The target was a DUF427 domain-containing protein from Rhodospirillales.

Target sequence: MGNTNSNSGPGYAKHPDHKVIVERHPGRHRIVINGEVVADSSDTLLMNESGYERVHYFPCKDVRMDMMPSNTHHTFCPFKGEASYWDFDASGGLVENAAWGYLEPFDEVSELKGFVAFDTEKIDEIIFG

Starting antibody Fv, numbered sequentially along each chain: VH: EVQLVESGGGLVQPDGSLRLSCAVSGYSVSKSRGMNWIRQTPGKGLEWVASVDVDGIIEYNPSVKGRITISRDGSKNTFYLQMNSLRAEDTAVYYCAKHTNPPSNELAEVWGQGTLVTVSS VL: DIQLTQSPSSLSASVGDRVTITCRASKSRKDSPNYLLNWYQQKPGRAPKLLIYAVDFLASGVPSRFSGSGSGTHFTLTISSLQPEDFATYYCQQRNSATATFGQGTKVEIK

Modelled complex:
């Protein structure tokens, strides 16, 4: 009955102490790239994964996805799933791999479905409030 | 490519002050707030000193709390470690180090070369 | 509050030897969730270099002769066939996003 009826991350079997905690993050958060507000949400999630830096996830409904073409870049996490990537395409130029998200996240982080995170080294700022 | 370069170390008297710099290239410190300071003494090895996380929340090692302050200046793309009331046990090589926020589980780290602080006894 | 104790504190070995270094934590990760257990290599005059993260994942560019294992309070770093560039000091580390604790180090020297 194992994997035929579930989408569990394969990493947890060998790393039972690995934790990925996803919680609603209170307050309004905004992402700015090249002077544009590309995300503006009060419905963000905060992901805390064992010892890694925390990550803000924005629901796609609150993101200017019309300015964010998808690309063919993918990465894999044995605890979260396959990440898909988006560029940001604006008058200031193309910002490659500006955001990522899990289209089919593993069961342990199913809350991330329909959310994207931004590469903090490629945005102008994240605004709190 | 992200690079970190520490500076500002030197010889200082007990109870003195010193400001260390961690100059950043490859990203804007205004955009990415996270940074860690680690020190190393010849006899004691590596010790975490201070951190600021991606949300700007700062933590200090209890051994230095109240004497050390982490800050940043976006116009110079630099993090700072202000060190006051220095003691002999603060003699160490000081590193800044940054972790990346990966979509994968890969941990990537960048460390500077270190800067030596010597507190005369 | 977590202390890491490495064993041995130093060792002498020849090129080609299998080397094992242990790291013992004073508390289990179950008592301190959201922590990583990592291994670093450091050569004199250089910053530490990440070798292994999250117990047994190899950092980018690290040769496959390095491996990690363990759980709970007991962890090991193994070098399957020691090379000349592997003579260095090795540190274990347990960290979360904001804080870290290091072991005291294990120096690996030429016999």
């Amino acid at each position: 009955m194992g994997n035929t009826n579930s989408n569990s991350g394969p990493g947890y079997a060998k790393h039972p102490d690995h934790k990925v905690i996803v919680e609603r993050h209170p307050g309004r958060h905004r992402i700015v790239i090249n002077g544009e507000v590309v995300a503006d949400s009060s419905d963000t999630l905060l992901m805390n994964e064992s010892g890694y830096e925390r990550v803000h996830y924005f629901p796609c409904k609150d993101v200017r996805m019309d300015m964010m073409p998808s690309n063919t870049h993918h990465t894999f996490c044995p605890f979260k799933g396959e990440a898909s990537y988006w560029d940001f395409d604006a008058s200031g130029g193309l910002v490659e791999n500006a955001a990522w998200g899990y289209l089919e996240p593993f069961d342990e982080v199913s809350e991330l479905k329909g959310f994207v995170a931004f590469d903090t080294e490629k945005i102008d700022e994240i605004i709190f409030g | 490519e992200v690079q970190l370069v520490e500076s500002g170390g030197g010889l200082v008297q007990p109870d003195g002050s010193l400001r260390l710099s961690c100059a950043v290239s490859g990203y804007s410190v205004s955009k990415s707030r996270g940074m860690n300071w680690i020190r190393q003494t010849p006899g004691k090895g590596l010790e975490w000193v201070a951190s600021v996380d991606v949300d700007g929340i700062i933590e200090y090692n209890p051994s230095v709390k109240g004497r050390i302050t982490i800050s940043r200046d976006g116009s110079k793309n630099t993090f700072y470690l202000q060190m006051n009331s220095l003691r002999a046990e603060d003699t160490a090589v000081y590193y800044c180090a940054k972790h990346t926020n990966p979509p994968s589980n890969e941990l990537a780290e960048v460390w500077g070369q270190g800067t030596l602080v010597t507190v005369s006894s | 509050d977590i202390q890491l104790t490495q064993s041995p504190s130093s060792l002498s070995a020849s090129v080609g030897d299998r080397v094992t270094i242990t790291c013992r934590a004073s508390k289990s990760r179950k008592d301190s969730p959201n922590y990583l257990l990592n291994w670093y290599q450091q050569k004199p005059g250089r910053a530490p270099k990440l070798l292994i993260y999250a117990v047994d994942f190899l950092a980018s560019g690290v040769p496959s002769r390095f491996s990690g294992s363990g759980s709970g309070t007991h962890f090991t770093l193994t070098i399957s066939s020691l090379q000349p560039e592997d003579f260095a000091t090795y540190y274990c580390q347990q960290r979360n996003s904001a804080t870290a604790t290091f072991g005291q180090g294990t120096k690996v020297e030429i016999k």

All structures and binding effects here were computed, not measured.

## Variant 1: VH 101, VL 57

With N to V at VH position 101 and F to L at VL position 57, predicted affinity was severely compromised. VH N101 had rested against the target's E53 and V55, and VL F57 against its H15, P78 and F79. The variant had no reliable pose, so either the lost amide or the lost ring could have been responsible.

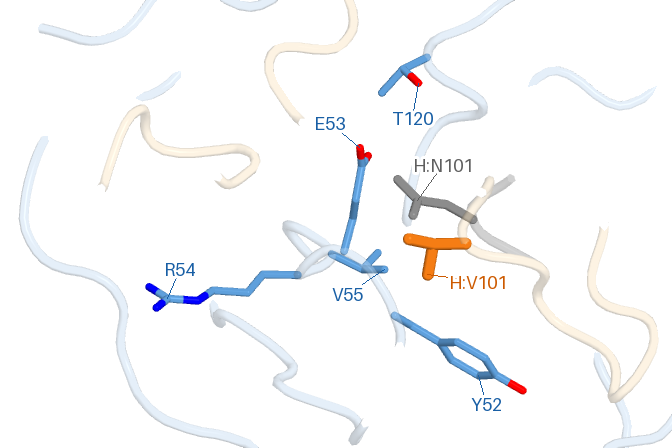
N to V at VH position 101 near target Y52, E53 and V55, with the old side chain gray, the new one orange and target residues blue. Only one of the repeated predictions is pictured each time, with dashes for its possible hydrogen bonds; only those that persist from model to model count as bonds in the text.

## Variant 2: VH 31, 54 and 100, VL 34

For K to S at VH position 31, V to A at VH 54, T to K at VH 100 and N to D at VL 34, the predicted binding outlook was positive. VH position 31 traded a salt bridge with target D124 for hydrogen bonds to the backbone of T120 and I123, perhaps because serine could sit closer. VH A54 gained a backbone hydrogen bond to target E53. VH K100 only grazed target E121, and VL D34 lost a backbone bond to target G51. No mutation could be credited alone, and all four entered the current lead.

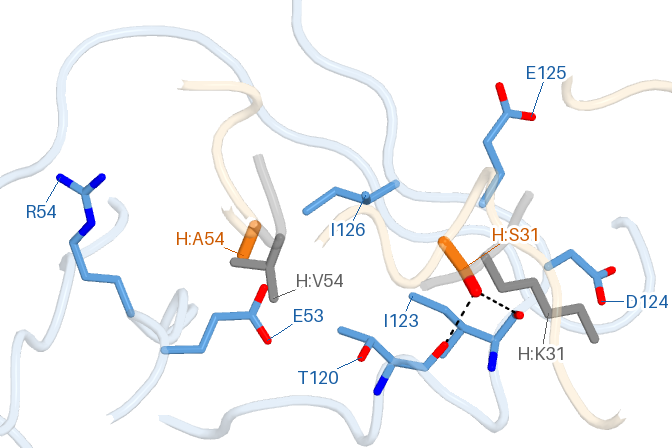
K to S at VH position 31 and V to A at VH 54, with target E53, T120, I123 and D124.

## Variant 3: VL 30

Changing K to S at VL position 30 brought no real change in predicted binding. Neither residue made steady contact with the target, and the lead kept its lysine.

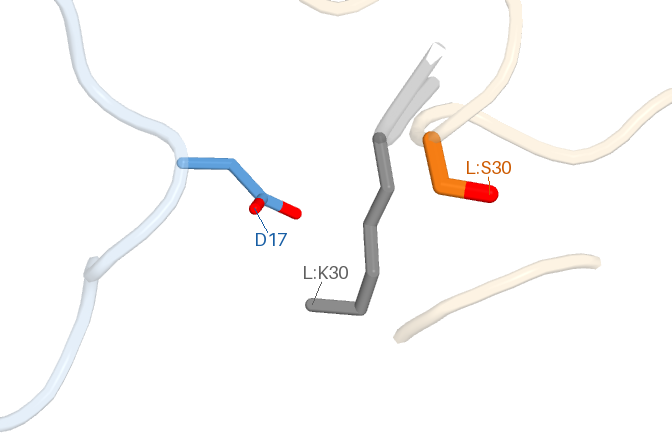
K to S at VL position 30, with target D17.

## Variant 4: VH 53, VL 36

According to the model, D to F at VH position 53 with L to Q at VL position 36 sharply decreased binding. VH D53 had formed a salt bridge with target R54, which phenylalanine cannot do. VL L36 had lain against target S50, G51 and Y52, where a polar amide might fit poorly. No dependable pose emerged, and the pair was dropped.

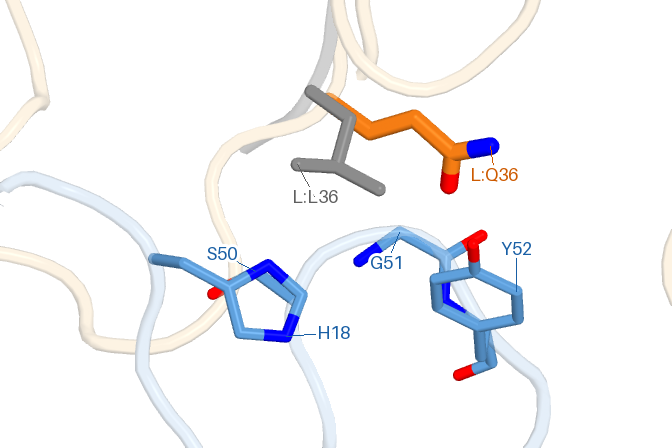
L to Q at VL position 36, laid onto the earlier design's pose, with target S50, G51 and Y52.

## Variant 5: VH 30, 31 and 103, VL 56

When S to R at VH position 30, S to E at VH 31, P to F at VH 103 and D to T at VL 56 entered the current lead, predicted binding was greatly weakened. VH P103 had nestled against target A83, Y85 and W100, VH S31 had bonded to the target backbone, and VL D56 had paired with target K14. VH S30 had hardly made contact. Without a credible pose, the cause stayed open.

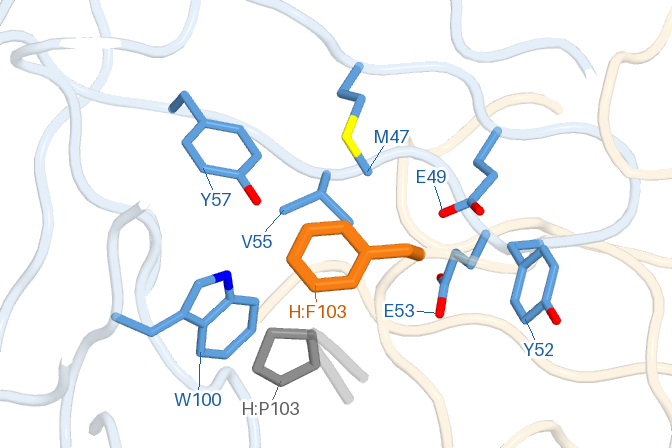
P to F at VH position 103, laid onto the earlier design's pose, with target Y52, V55 and W100.

## Variant 6: VL 95

Basically, R to Y at VL position 95 pushed predicted binding far downward. The arginine had hydrogen-bonded to the backbone of target G51, whereas tyrosine merely brushed G51 and Y52. VL L36 also lost its packing on those residues, suggesting that the rigid ring disturbed the fit around this loop.

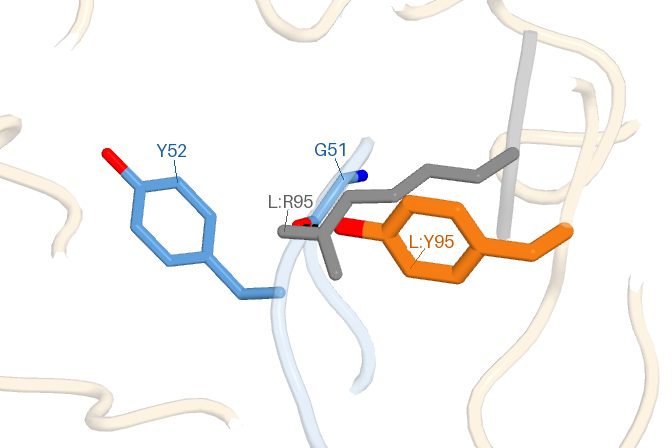
R to Y at VL position 95, with target G51 and Y52.

## Variant 7: VH 107 and 108

With L to M at VH position 107 and A to K at VH 108, predicted affinity improved. Methionine packed against target Y52, as leucine had, and position 108 made no steady contact before or after. Flexible methionine can suit an aromatic neighbor, but the contacts did not explain the gain. Both mutations joined the current lead.

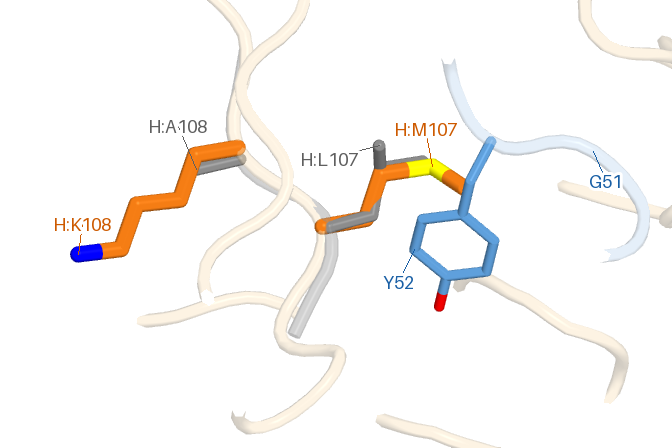
L to M at VH position 107 and A to K at VH 108, with target G51 and Y52.

## Variant 8: VH 103

For P to Y at VH position 103, the predicted binding outlook was strongly negative. Proline had fitted against target A83, Y85 and W100 while its backbone bonded to Y102. Tyrosine alone was enough to leave no reliable pose, probably because this spot in CDR-H3 needed proline's compact shape or its restraint on the loop.

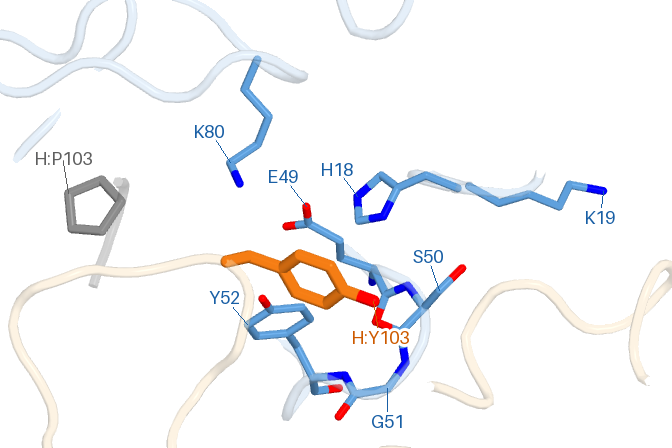
P to Y at VH position 103, laid onto the earlier design's pose, with target E49, Y52 and K80.

## Variant 9: VH 105

Changing N to G at VH position 105 left predicted binding about the same. Hydrogen bonds to target E49 and K80 disappeared, as did packing on Y52 and C77, but the backbone bond to Y52 survived. The side chain therefore seemed dispensable, though the lead retained it.

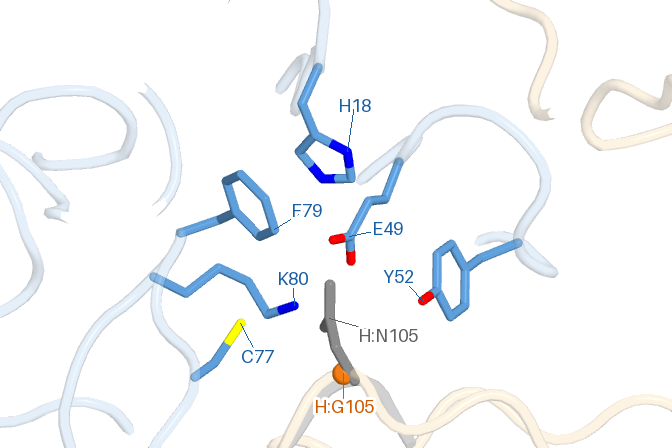
N to G at VH position 105, with target E49, Y52, C77 and K80.

## Variant 10: VH 27 and 56

According to the model, Y to G at VH position 27 with G to K at VH 56 decreased binding. The lysine reached target F128, but glycine gave up most of the tyrosine's contact with target E121. Nearby, VH S32 and VH R33 lost hydrogen bonds to target T120 and I126. A loosened CDR-H1 was a plausible cause, though neither mutation was tested alone.

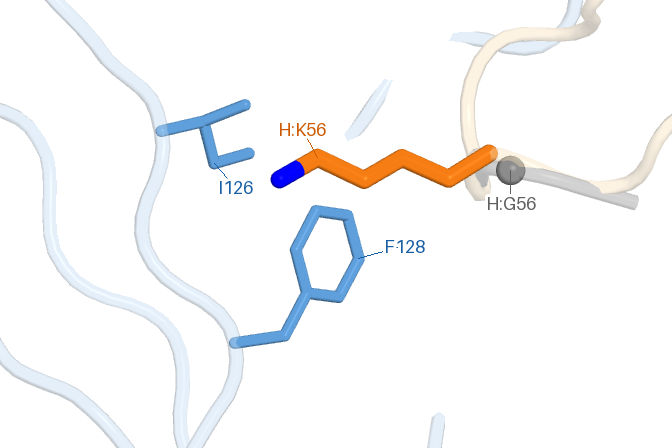
G to K at VH position 56, with target I126 and F128.

## Variant 11: VH 32, VL 36

When S to A at VH position 32 and L to P at VL position 36 entered the current lead, predicted binding was essentially unchanged. Alanine still touched target T120, without the hydrogen bond. Proline kept contact with target S50 and G51 but not Y52, and neighboring backbone bonds from CDR-L1 vanished. These losses were apparently tolerable, but neither mutation was kept.

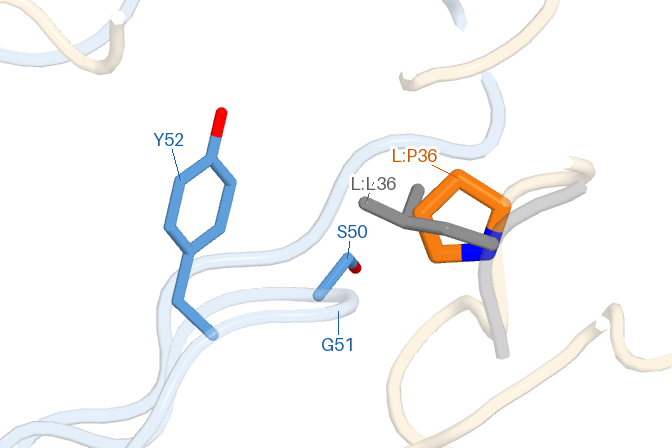
L to P at VL position 36, with target S50, G51 and Y52.

## Variant 12: VL 95

Basically, R to K at VL position 95 moved predicted binding nowhere. Lysine preserved the hydrogen bond to the backbone of target G51. Given the tyrosine result, this site appeared to want a long, flexible, positively charged donor. The lead kept arginine.

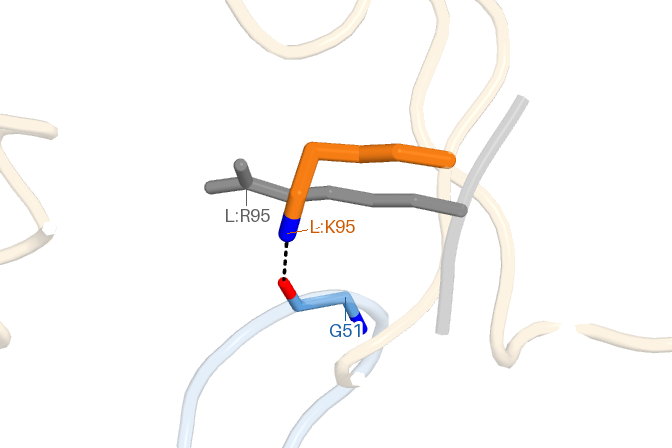
R to K at VL position 95, with target G51.

## Variant 13: VH 53 and 103

With D to L at VH position 53 and P to T at VH 103, predicted affinity was badly compromised. Leucine could not replace the salt bridge to target R54, and threonine lacked the ring that had met target Y85 and W100. Again no trustworthy pose emerged. Every variant altering either position had fared this way, although VH D53 was never changed alone.

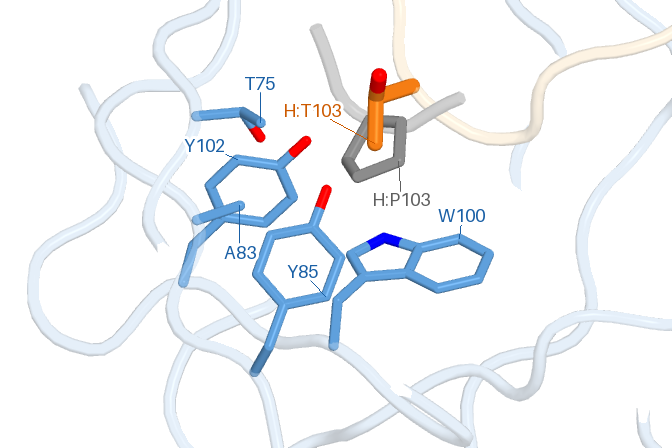
P to T at VH position 103, with target A83, Y85, W100 and Y102.

## Variant 14: VH 31, VL 29

For S to T at VH position 31 and R to Q at VL position 29, the predicted binding outlook was neutral. Threonine kept the hydrogen bond to target T120 and the packing along I123 to E125, but lost the bond to I123. VL position 29 gave up only a faint contact with target D17. The current lead stayed as it was.

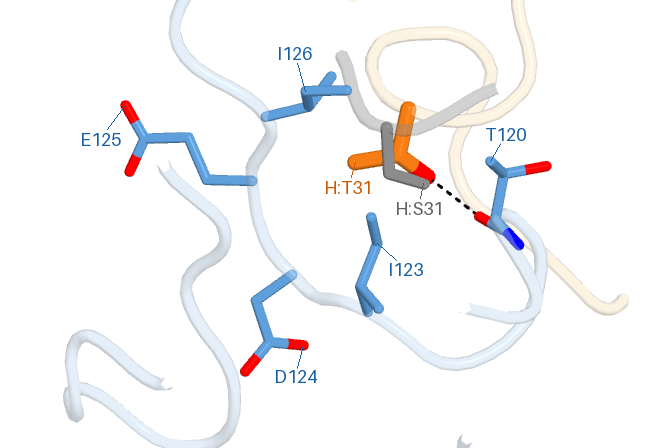
S to T at VH position 31, with target T120, I123, D124 and E125.

## Variant 15: VH 32, VL 34, 57 and 97

Changing S to L at VH position 32, D to E at VL 34, F to M at VL 57 and S to G at VL 97 brought a decline in predicted binding. The first three lost their contacts with target T120, G51 and H15, respectively, and VH S31 lost its bonds to the target backbone. Leucine may have been too bulky where alanine had fitted. A new backbone bond from VL G97 to target G51 apparently did not compensate.

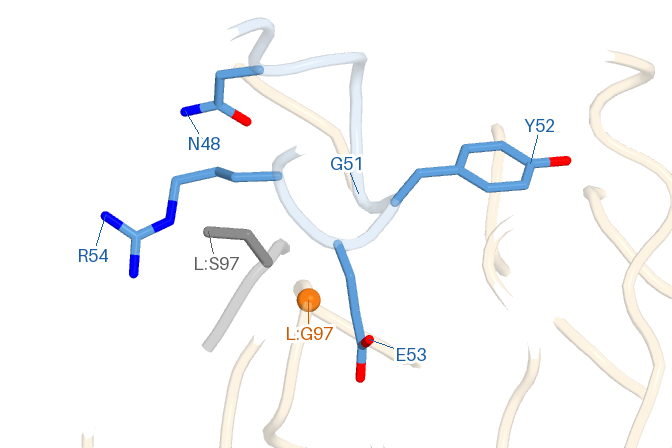
S to G at VL position 97, with target N48, G51 and Y52.

## Variant 16: VH 56

According to the model, G to R at VH position 56 increased binding. Glycine had made no steady contact, while arginine packed against target F128, possibly helped by attraction between its positive charge and the ring. Lysine had reached the same residue, hinting that variant 10 suffered mainly from losing VH Y27. The arginine was kept.

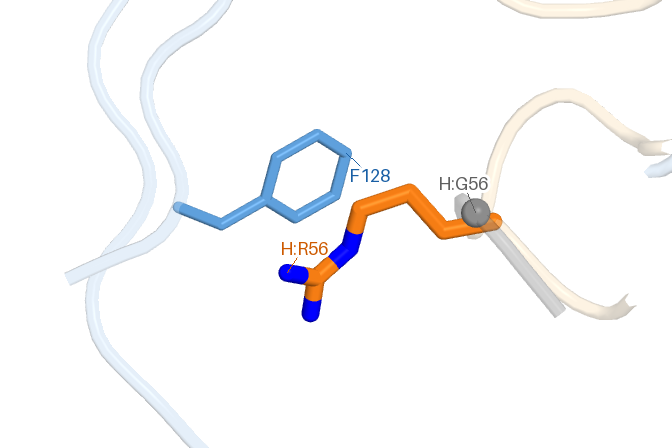
G to R at VH position 56, with target F128.

## What this target wants

Variant 16 was the best design, combining the mutations of variants 2, 7 and 16. Its modelled interface was confident, and its predicted binding far exceeded the starting design's.

Final sequence: VH: EVQLVESGGGLVQPDGSLRLSCAVSGYSVSSSRGMNWIRQTPGKGLEWVASVDADRIIEYNPSVKGRITISRDGSKNTFYLQMNSLRAEDTAVYYCAKHKNPPSNEMKEVWGQGTLVTVSS VL: DIQLTQSPSSLSASVGDRVTITCRASKSRKDSPDYLLNWYQQKPGRAPKLLIYAVDFLASGVPSRFSGSGSGTHFTLTISSLQPEDFATYYCQQRNSATATFGQGTKVEIK

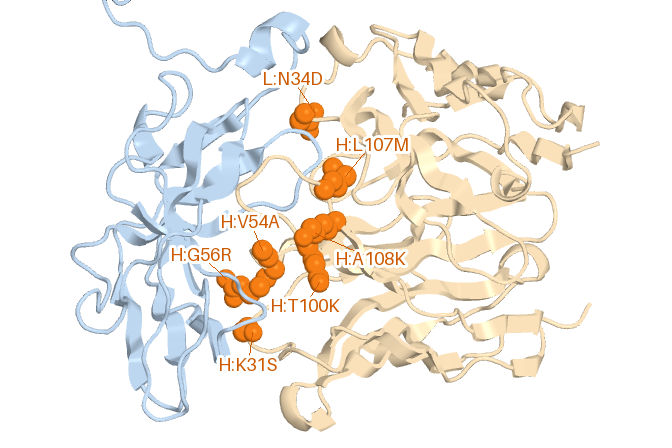
The final complex, with the target pale blue, the binder pale orange and side chains that differ from the start as orange spheres.

The clearest predicted preferences were for proline at VH 103 against target A83, Y85 and W100, arginine or lysine at VL 95 bonding to target G51, and arginine at VH 56 on target F128.

With less certainty, since these changed in groups, the predictions favored small residues at VH 31 and 32 near target T120, aspartate at VH 53 opposite target R54, and methionine at VH 107 on target Y52. They also favored keeping VH Y27, VH N101 and VL F57. In the final model, VH K98 and VH K100 both formed salt bridges with target E121.

Side chains at VL 30 and VH 105 appeared to matter little. The predictions argued against aromatic rings at VH 103 or VL 95, bulk at VH 32, and removing the negative charge at VH 53.